# A minibinder for an archaeal glycine cleavage H protein

The target is the probable glycine cleavage system H protein from Archaea.

Target sequence: MMIDAIEVASGKFIIKIPRGLLYSQHDTWVREASPAVIGITDYFQLLLGDILYVNLPEEGCEINTAEEIGELESVKAVMGIYSPISGRVVEVNSRIKDEPELLNQNPYGEGWLLKVEPRNFEADTANLMNAEEYAKLVEFKIREEQKRIEKQKSIKK

Starting binder: MIKLKATRDQQYAVLSALFVRERNLKNIIAASGGQDQTAKKGLKETQEAIERVKDGALEQVENE

The two are predicted to dock like this:
């Protein structure tokens, strides 16, 4: 029986990575649909903590994978959003600006960011990871983040 | 071990590219019925590279 999501442990937290999505190294996902739907991963929201502010492009804008298209802000950090695909924004999630906590609570559902009409979906997604591959990257990121935290503690002045 | 310096994003880019390459080579091998020896060699090399990156072949740097 196929599992809906892969789970990766990070201390006391469980990170969910649904199968059937494609994932970027920048912790964004895309669901193949017409139009395509993009958002941030469960890992992204865990890194950021409670999200307070969302800055997204407007409907009608052209976006590219090589560029930062928006930002998310928490008390801990401001993190840039990089789309997994290039195309034209056809819908922006109207709820997120008033309810940014949806990104923390349901990043794969109600916390979606944009609906995009892709310029070349096949070309852009050829280099994206499936859930199993992204899970391996997340495990690596968790280990590297722990190393950085310990190194910063030993160097701090 | 000789380690190469890489930013956080460069490390993630390298690993993600290796994972995608591994998948593509597995697909090529399957499509050939296991007969593509060049793809099999590439797959082994790719898997070894993944393990070396996981074992610290790329050293992450923070600020310049």
């Amino acid at each position: 029986m196929m599992i809906d999501a892969i789970e990766v442990a990070s201390g006391k937290f469980i990170i969910k990575i649904p199968r059937g999505l494609l994932y970027s190294q920048h912790d964004t996902w895309v669901r193949e649909a017409s139009p395509a739907v993009i958002g941030i991963t469960d890992y992204f929201q865990l890194l950021l903590g409670d999200i307070l502010y969302v800055n997204l492009p407007e409907e009608g804008c052209e976006i590219n994978t090589a560029e930062e298209i928006g930002e998310l802000e928490s008390v801990k950090a401001v993190m840039g959003i990089y789309s997994p695909i290039s195309g034209r924004v056809v819908e922006v999630n109207s709820r997120i600006k008033d309810e940014p906590e949806l990104l923390n609570q349901n990043p794969y559902g109600e916390g979606w960011l944009l609906k995009v009409e892709p310029r070349n979906f096949e070309a852009d997604t050829a280099n994206l990871m499936n859930a199993e591959e992204y899970a391996k990257l997340v495990e690596f990121k968790i280990r590297e983040e722990q190393k950085r935290i310990e190194k910063q503690k030993s160097i701090k002045k | 071990m000789i380690k190469l310096k890489a930013t956080r994003d460069q490390q993630y880019a390298v690993l993600s590219a290796l994972f995608v390459r591994e998948r593509n080579l597995k697909n090529i091998i399957a499509a050939s019925g296991g007969q593509d020896q060049t793809a099999k060699k590439g797959l082994k090399e790719t898997q070894e590279a993944i393990e070396r990156v996981k074992d610290g072949a790329l050293e992450q740097v923070e600020n310049e």

All structures, and all verdicts on whether binding rises, falls or holds, are computed rather than measured.

## The surface around the target's Glu133

Is binding gained or reduced with R23L+Q60W+E62Y?

Result: Greatly reduced, in the prediction. In the starting binder, Arg23 on helix 1 forms a salt bridge with target Glu133 and hydrogen-bonds to the backbone of target Leu128. Leucine can do neither, and the variant cannot be placed reliably. Binder Gln60 and Glu62, on helix 2, only graze the target, so losing arginine is the likeliest cause.

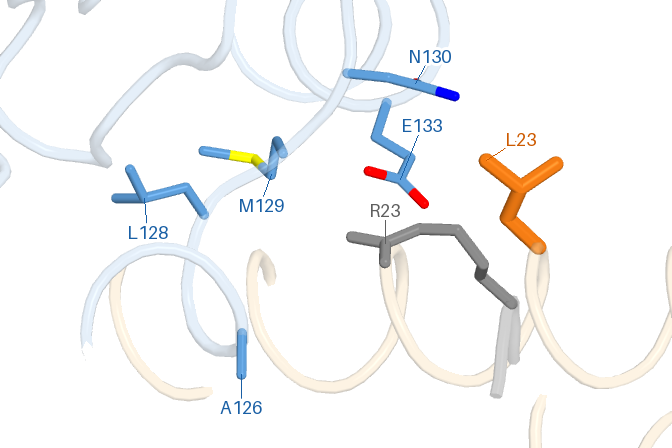
R23L near target Leu128 and Glu133, with the old side chain gray, the new one orange and target residues blue. Only one of the repeated predictions is pictured each time, with dashes for its possible hydrogen bonds; the text counts only contacts that most of the models share.

Say we engineer V20T+R23F+Q60T into the starting binder. Gain, loss, or no real change?

Result: A large predicted loss. No convincing complex emerges. Phenylalanine lacks arginine's charge and side-chain hydrogen-bond donors, and threonine adds polarity where binder Val20 rests against target Asn127. Either could contribute.

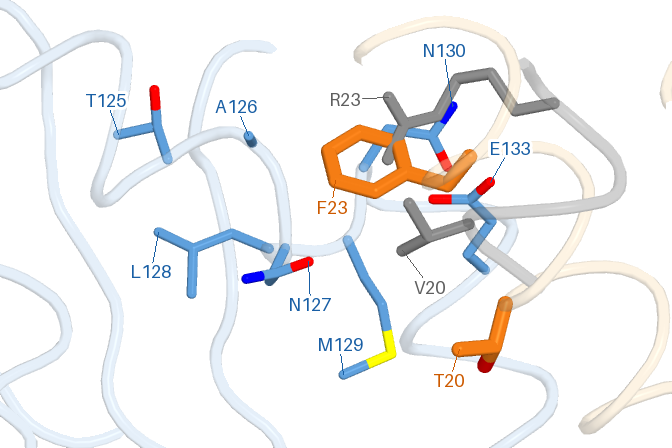
R23F and V20T near target Asn127, Leu128 and Glu133.

Can you tell whether F19Y+R23I damages the interface?

Result: Yes, predicted binding suffers badly. Binder Phe19 lies against target Glu133, Lys136 and Leu137, where an added hydroxyl may be awkward, and isoleucine cannot supply arginine's polar bonds. The variant's placement is uncertain, and the starting binder remains the working design.

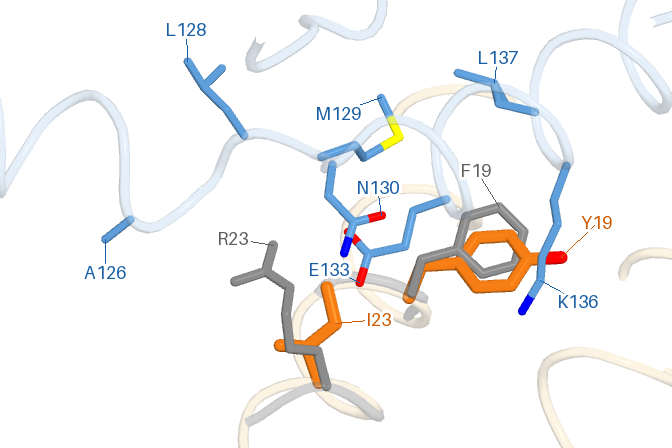
R23I and F19Y laid onto the earlier design's pose, near target Glu133, Lys136 and Leu137.

## Helix 1 along the target's Gln25, Met129 and Leu137

Is binding gained or reduced with A13S+S16T+K54M+V61I?

Result: Gained, according to the prediction. Binder Ser13 adds a hydrogen bond to target Gln25, which alanine only brushed, and Thr16 keeps the contact with target Met129. On helix 2, Met54 trades a backbone hydrogen bond with target Arg143 for packing against target Phe140, a good partner for its nonpolar chain. Binder Ile61 makes no lasting contact, while Phe19 now also reaches target Met129. Credit cannot be divided, and all four substitutions enter the working design.

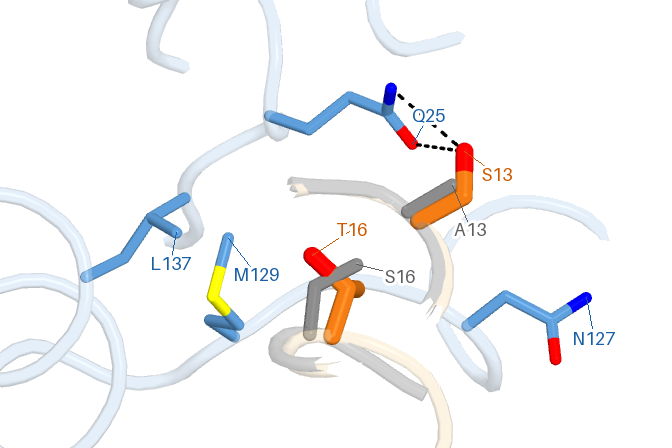
S16T and A13S near target Gln25 and Met129.

Say we introduce Q11M+S13H+F19R. Gain, loss, or no real change in binding?

Result: A predicted loss. Binder Arg19 gives up phenylalanine's packing with target Met129 and Leu137 and brings a positive charge close to target Lys136. Met11 on the binder loses glutamine's contacts with target Phe140 and Glu144. Binder His13 preserves the hydrogen bond to target Gln25, making the other two substitutions likelier causes.

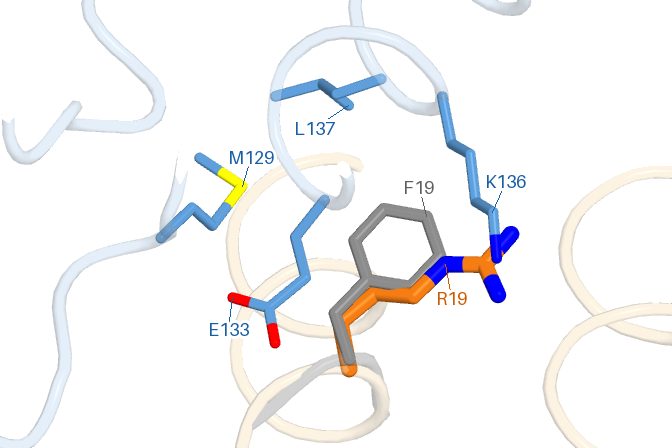
F19R near target Met129, Glu133, Lys136 and Leu137.

Would you be able to tell whether L15Y+R23Y+E62D damages the interface?

Result: Yes, modelled binding falls sharply. The binder adopts a different pose, with Tyr15 meeting target Asn106 and Gly109, whereas leucine sat against target Leu137 and Phe140. Binder positions 23 and 62 lose their salt bridges to target Glu133 and Lys151. The new contacts apparently cannot make up for the old arrangement.

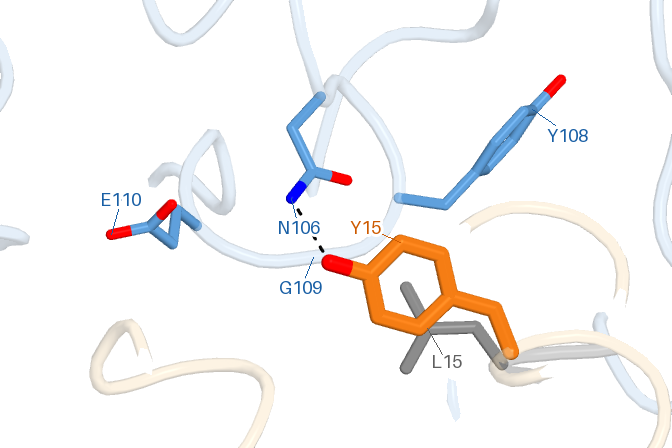
L15Y near target Asn106 and Gly109, with the old binder laid onto the new pose.

Is binding gained or reduced with Y12H+F19D?

Result: Predicted binding is much reduced. No dependable pose is found. Binder Tyr12 spans target Gln25, Leu137, Phe140 and Lys141, a surface the smaller histidine probably covers less well. Aspartate at binder position 19 would also replace a nonpolar ring with a negative charge beside target Glu133.

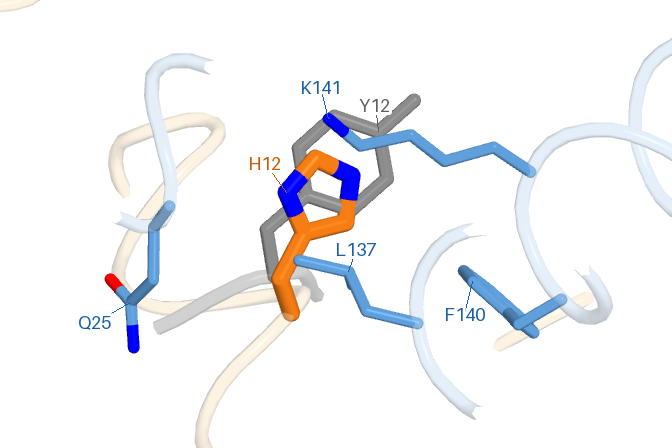
Y12H near target Gln25, Leu137, Phe140 and Lys141.

Suppose the binder carries S13Q+T16Y+V20F+R23F. Gain, loss, or no real change?

Result: A large computed loss. Binder Thr16 and Val20 fit against the target loop bearing Met129 and Asn127, which bulky rings may crowd. With no trustworthy complex to inspect, that remains a guess, and removing binder Arg23 might be enough by itself.

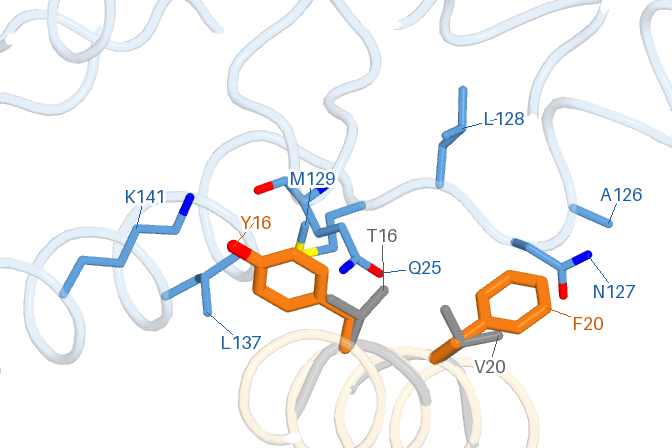
T16Y and V20F laid onto the earlier design's pose, near target Asn127 and Met129.

Can you tell whether F19W+R23N+E62D damages the interface?

Result: Yes, binding is expected to suffer severely. The variant has no well-defined position on the target. Tryptophan may be too large for the site binder Phe19 occupies. Asparagine is short and neutral, so it cannot reproduce arginine's salt bridge to target Glu133, and the shorter binder Asp62 may not reach target Lys151.

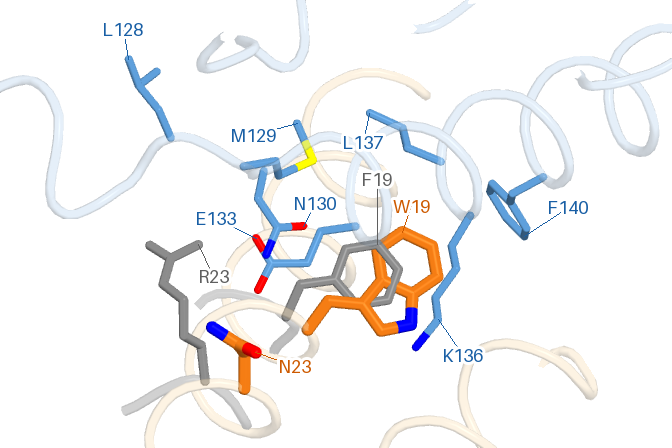
F19W and R23N near target Leu128, Glu133 and Leu137.

## From the target's Gln25 loop to its C-terminal helix

Is binding gained or reduced with D9E+G56A?

Result: Gained, as modelled. Binder Glu9 keeps the backbone hydrogen bond to target Gln25. Binder Ala56 makes no persistent contact but may steady helix 2, since alanine favors helices more than glycine does. Elsewhere, binder Tyr12 gains packing and a hydrogen bond with target Glu144, while some contacts lapse, including the bond from binder Ser13 to target Gln25. Neither substitution clearly explains the gain, and both join the working design.

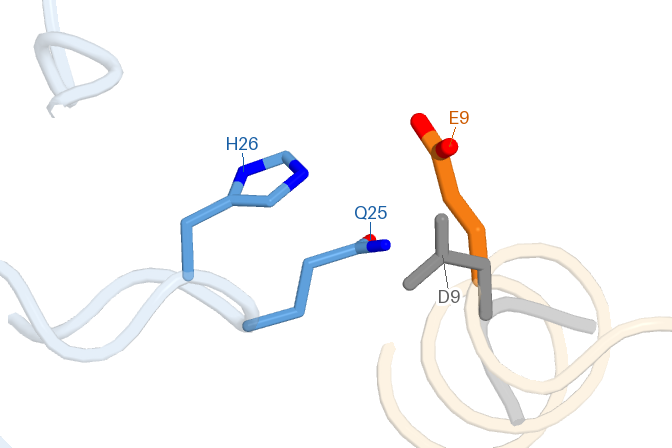
D9E near target Gln25 and His26.

Say we engineer R8D+S13A+I61V into the binder. Gain, loss, or no real change?

Result: A modelled loss. Binder Asp8 turns a like-charge pairing with target Arg148 into a salt bridge, and position 13 still just skims target Gln25. However, binder Ile61 by now touches target Glu144, Lys147, Arg148 and Lys151, and valine retains only Lys147. Binder Tyr12 also lets go of target Glu144. These losses may outweigh the better charge match.

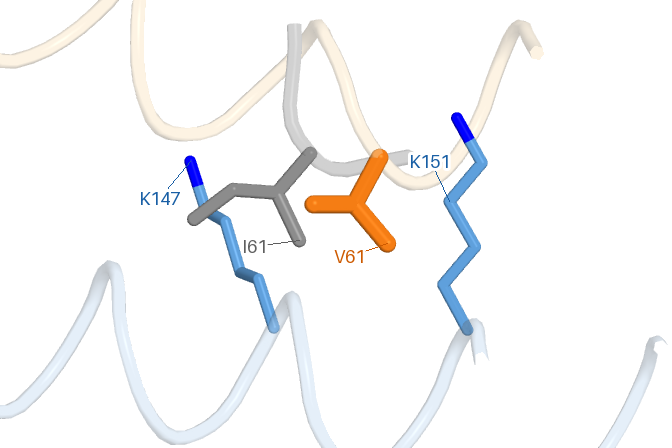
I61V near target Lys147 and Lys151, with the old binder laid onto the new pose.

Would you be able to tell whether L15A+F19Q damages the interface?

Result: Yes, predicted binding drops steeply. Binder Ala15 scarcely reaches target Leu137 and loses target Phe140. Binder Gln19 hydrogen-bonds to the backbone of target Glu133 but leaves target Met129 and Leu137. The new polar bond seems poor compensation for thinning the hydrophobic center.

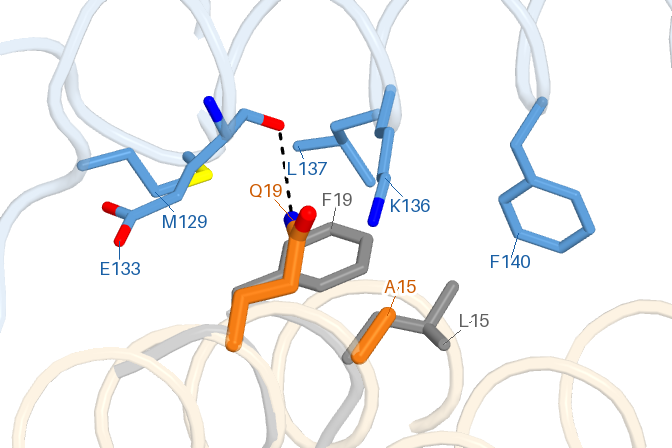
F19Q and L15A near target Met129, Glu133, Leu137 and Phe140.

Is binding gained or reduced with F19K+V20H+I61E+E62Y?

Result: Heavily reduced, by computation. No reliable complex forms, so the only clues are the old contacts. Binder Lys19 would face target Lys136, and binder Glu61 would face target Glu144, both like-charge pairings. Binder Tyr62 also cannot keep glutamate's salt bridge, now with target Lys147.

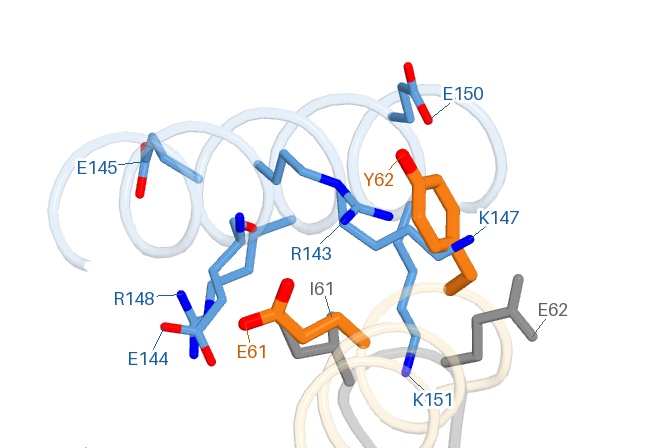
I61E and E62Y laid onto the earlier design's pose, near target Glu144, Lys147 and Lys151.

Say we introduce R8S+Q11Y+V14I. Gain, loss, or no real change in binding?

Result: A predicted gain. Binder Ser8 hydrogen-bonds to target Arg148, where arginine had put two positive charges together. Relieving that repulsion is a plausible reason, although binder Tyr11 and Ile14, which lack stable target contacts, may help indirectly. All three pass into the working design.

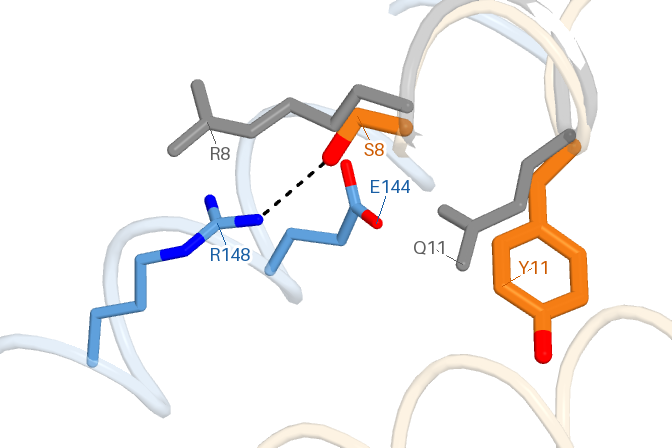
R8S and Q11Y near target Glu144 and Arg148.

## Both helices around the target's Phe140

Can you tell whether E9D+L58I damages the interface?

Result: No, predicted binding holds about level. Binder Asp9 loses one hydrogen bond to target Gln25 but keeps the backbone one. Binder Ile58 preserves leucine's packing against target Phe140, Arg143 and Glu144 and adds Lys147. Both substitutions conserve the chemistry, and neither is carried forward.

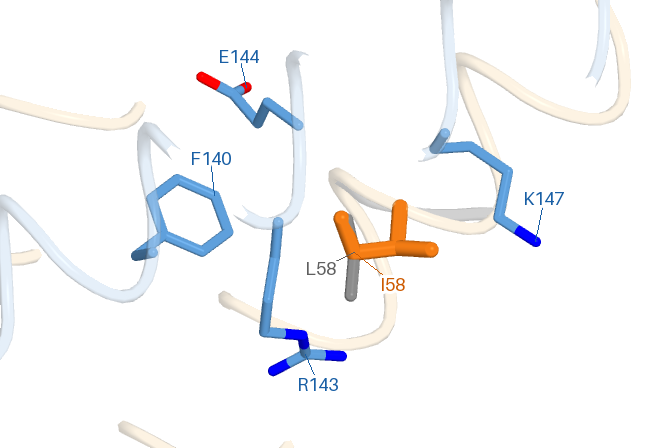
L58I near target Phe140, Arg143, Glu144 and Lys147.

Is binding gained or reduced with E9D+L15K?

Result: Reduced, in the model. Binder Lys15 still lies against target Leu137 and Phe140, but it brings a charge into that nonpolar patch, and binder Leu58 loses its contact with target Phe140. Because E9D is tolerated in the previous variant, lysine is the more probable cause.

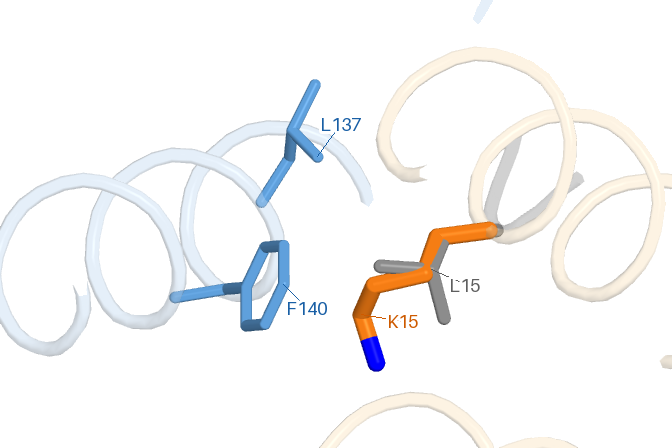
L15K near target Leu137 and Phe140.

Suppose the binder carries S13R+R23Y+A57I. Gain, loss, or no real change?

Result: A large predicted loss. Binder Tyr23 leans on target Glu132 and Glu133 without arginine's salt bridge or its bond to the target backbone. Binder positions 13 and 57 keep similar contacts, while Ser8 and Glu9 lose hydrogen bonds to target Arg148 and Gln25. Arginine at position 23 may therefore help seat the whole helix.

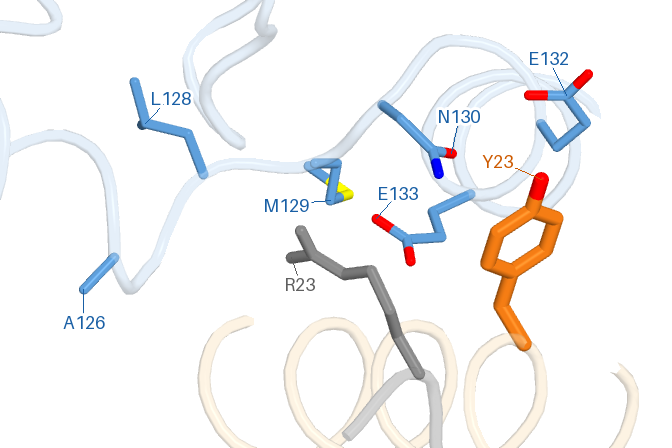
R23Y near target Leu128, Glu132 and Glu133.

Would you be able to tell whether S8D+S13A+I61V damages the interface?

Result: No, binding is expected to stay about the same. Binder Asp8 gains a salt bridge with target Arg148 but sits near the like-charged target Glu144. Binder Val61 touches less than isoleucine, and Ala13 changes little. These same residues accompanied a predicted loss earlier, but here valine also keeps target Arg148 and binder Tyr12 holds target Glu144, which may explain the difference. The working design is unchanged.

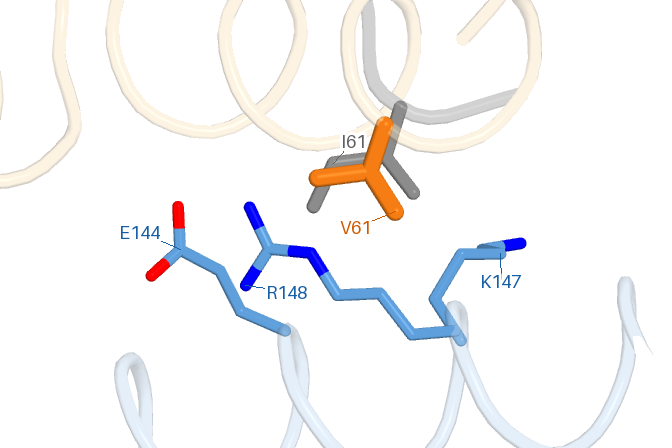
I61V near target Glu144, Lys147 and Arg148.

Is binding gained or reduced with Y12R+F19Q+A57N?

Result: Strongly reduced, the model predicts. Binder Arg12 forms a salt bridge with target Glu144 but approaches the positive target Lys141, and binder Gln19 again loses target Met129 and Leu137. Binder Asn57 adds a hydrogen bond to target Glu144, while binder Glu9 loses its bonds to target Gln25. Added polar contacts seem unable to replace the aromatic rings.

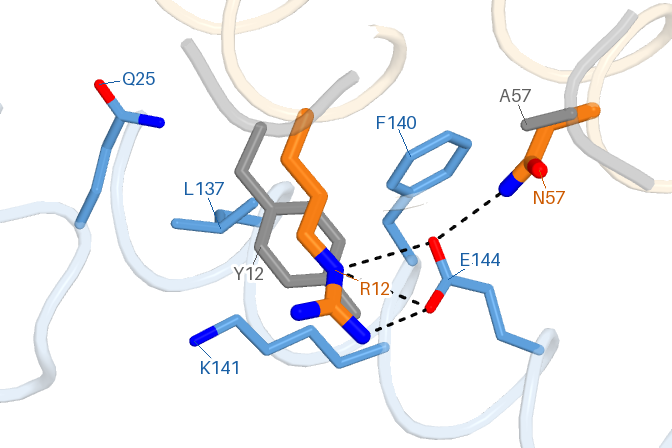
Y12R and A57N near target Phe140, Lys141 and Glu144.

## The whole interface

The best design is the working design produced by R8S+Q11Y+V14I. It carries R8S+D9E+Q11Y+A13S+V14I+S16T+K54M+G56A+V61I, has a confidently modelled interface, and is predicted to bind far better than the starting binder.

Final sequence: MIKLKATSEQYYSILTALFVRERNLKNIIAASGGQDQTAKKGLKETQEAIERVMDAALEQIENE

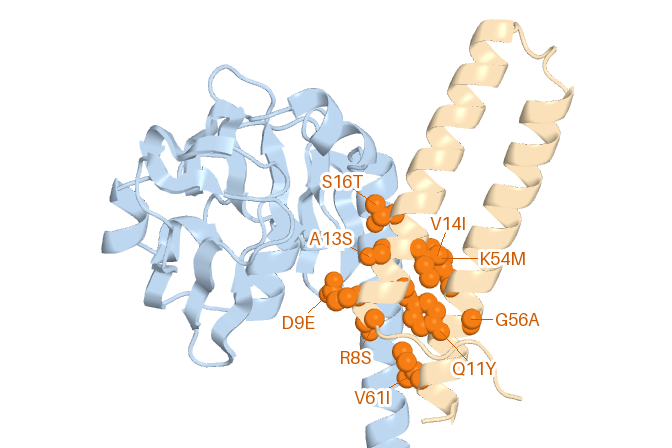
The final complex, with the target pale blue, the binder pale orange and side chains that differ from the start as orange spheres.

Every variant combines substitutions, so preferences at single positions are inferred. The predictions favor a hydrophobic center on helix 1, with aromatic Tyr12, aliphatic Leu15 and aromatic Phe19 covering target Met129, Leu137 and Phe140. They also favor binder Arg23, whose length and charge suit target Glu133 and the Leu128 backbone. Every variant lacking it fares far worse.

On helix 2, the predictions favor nonpolar Met54, Ala57 and Leu58 around target Phe140, followed by a branched hydrophobic residue at binder position 61 and glutamate at 62 near target Lys147. At the edges, they favor serine over arginine at binder position 8, accept either acidic residue at 9, and keep compact side chains at 13, 16 and 20. They argue against putting charge into the hydrophobic center, shrinking its side chains, or trading its packing for extra polar bonds.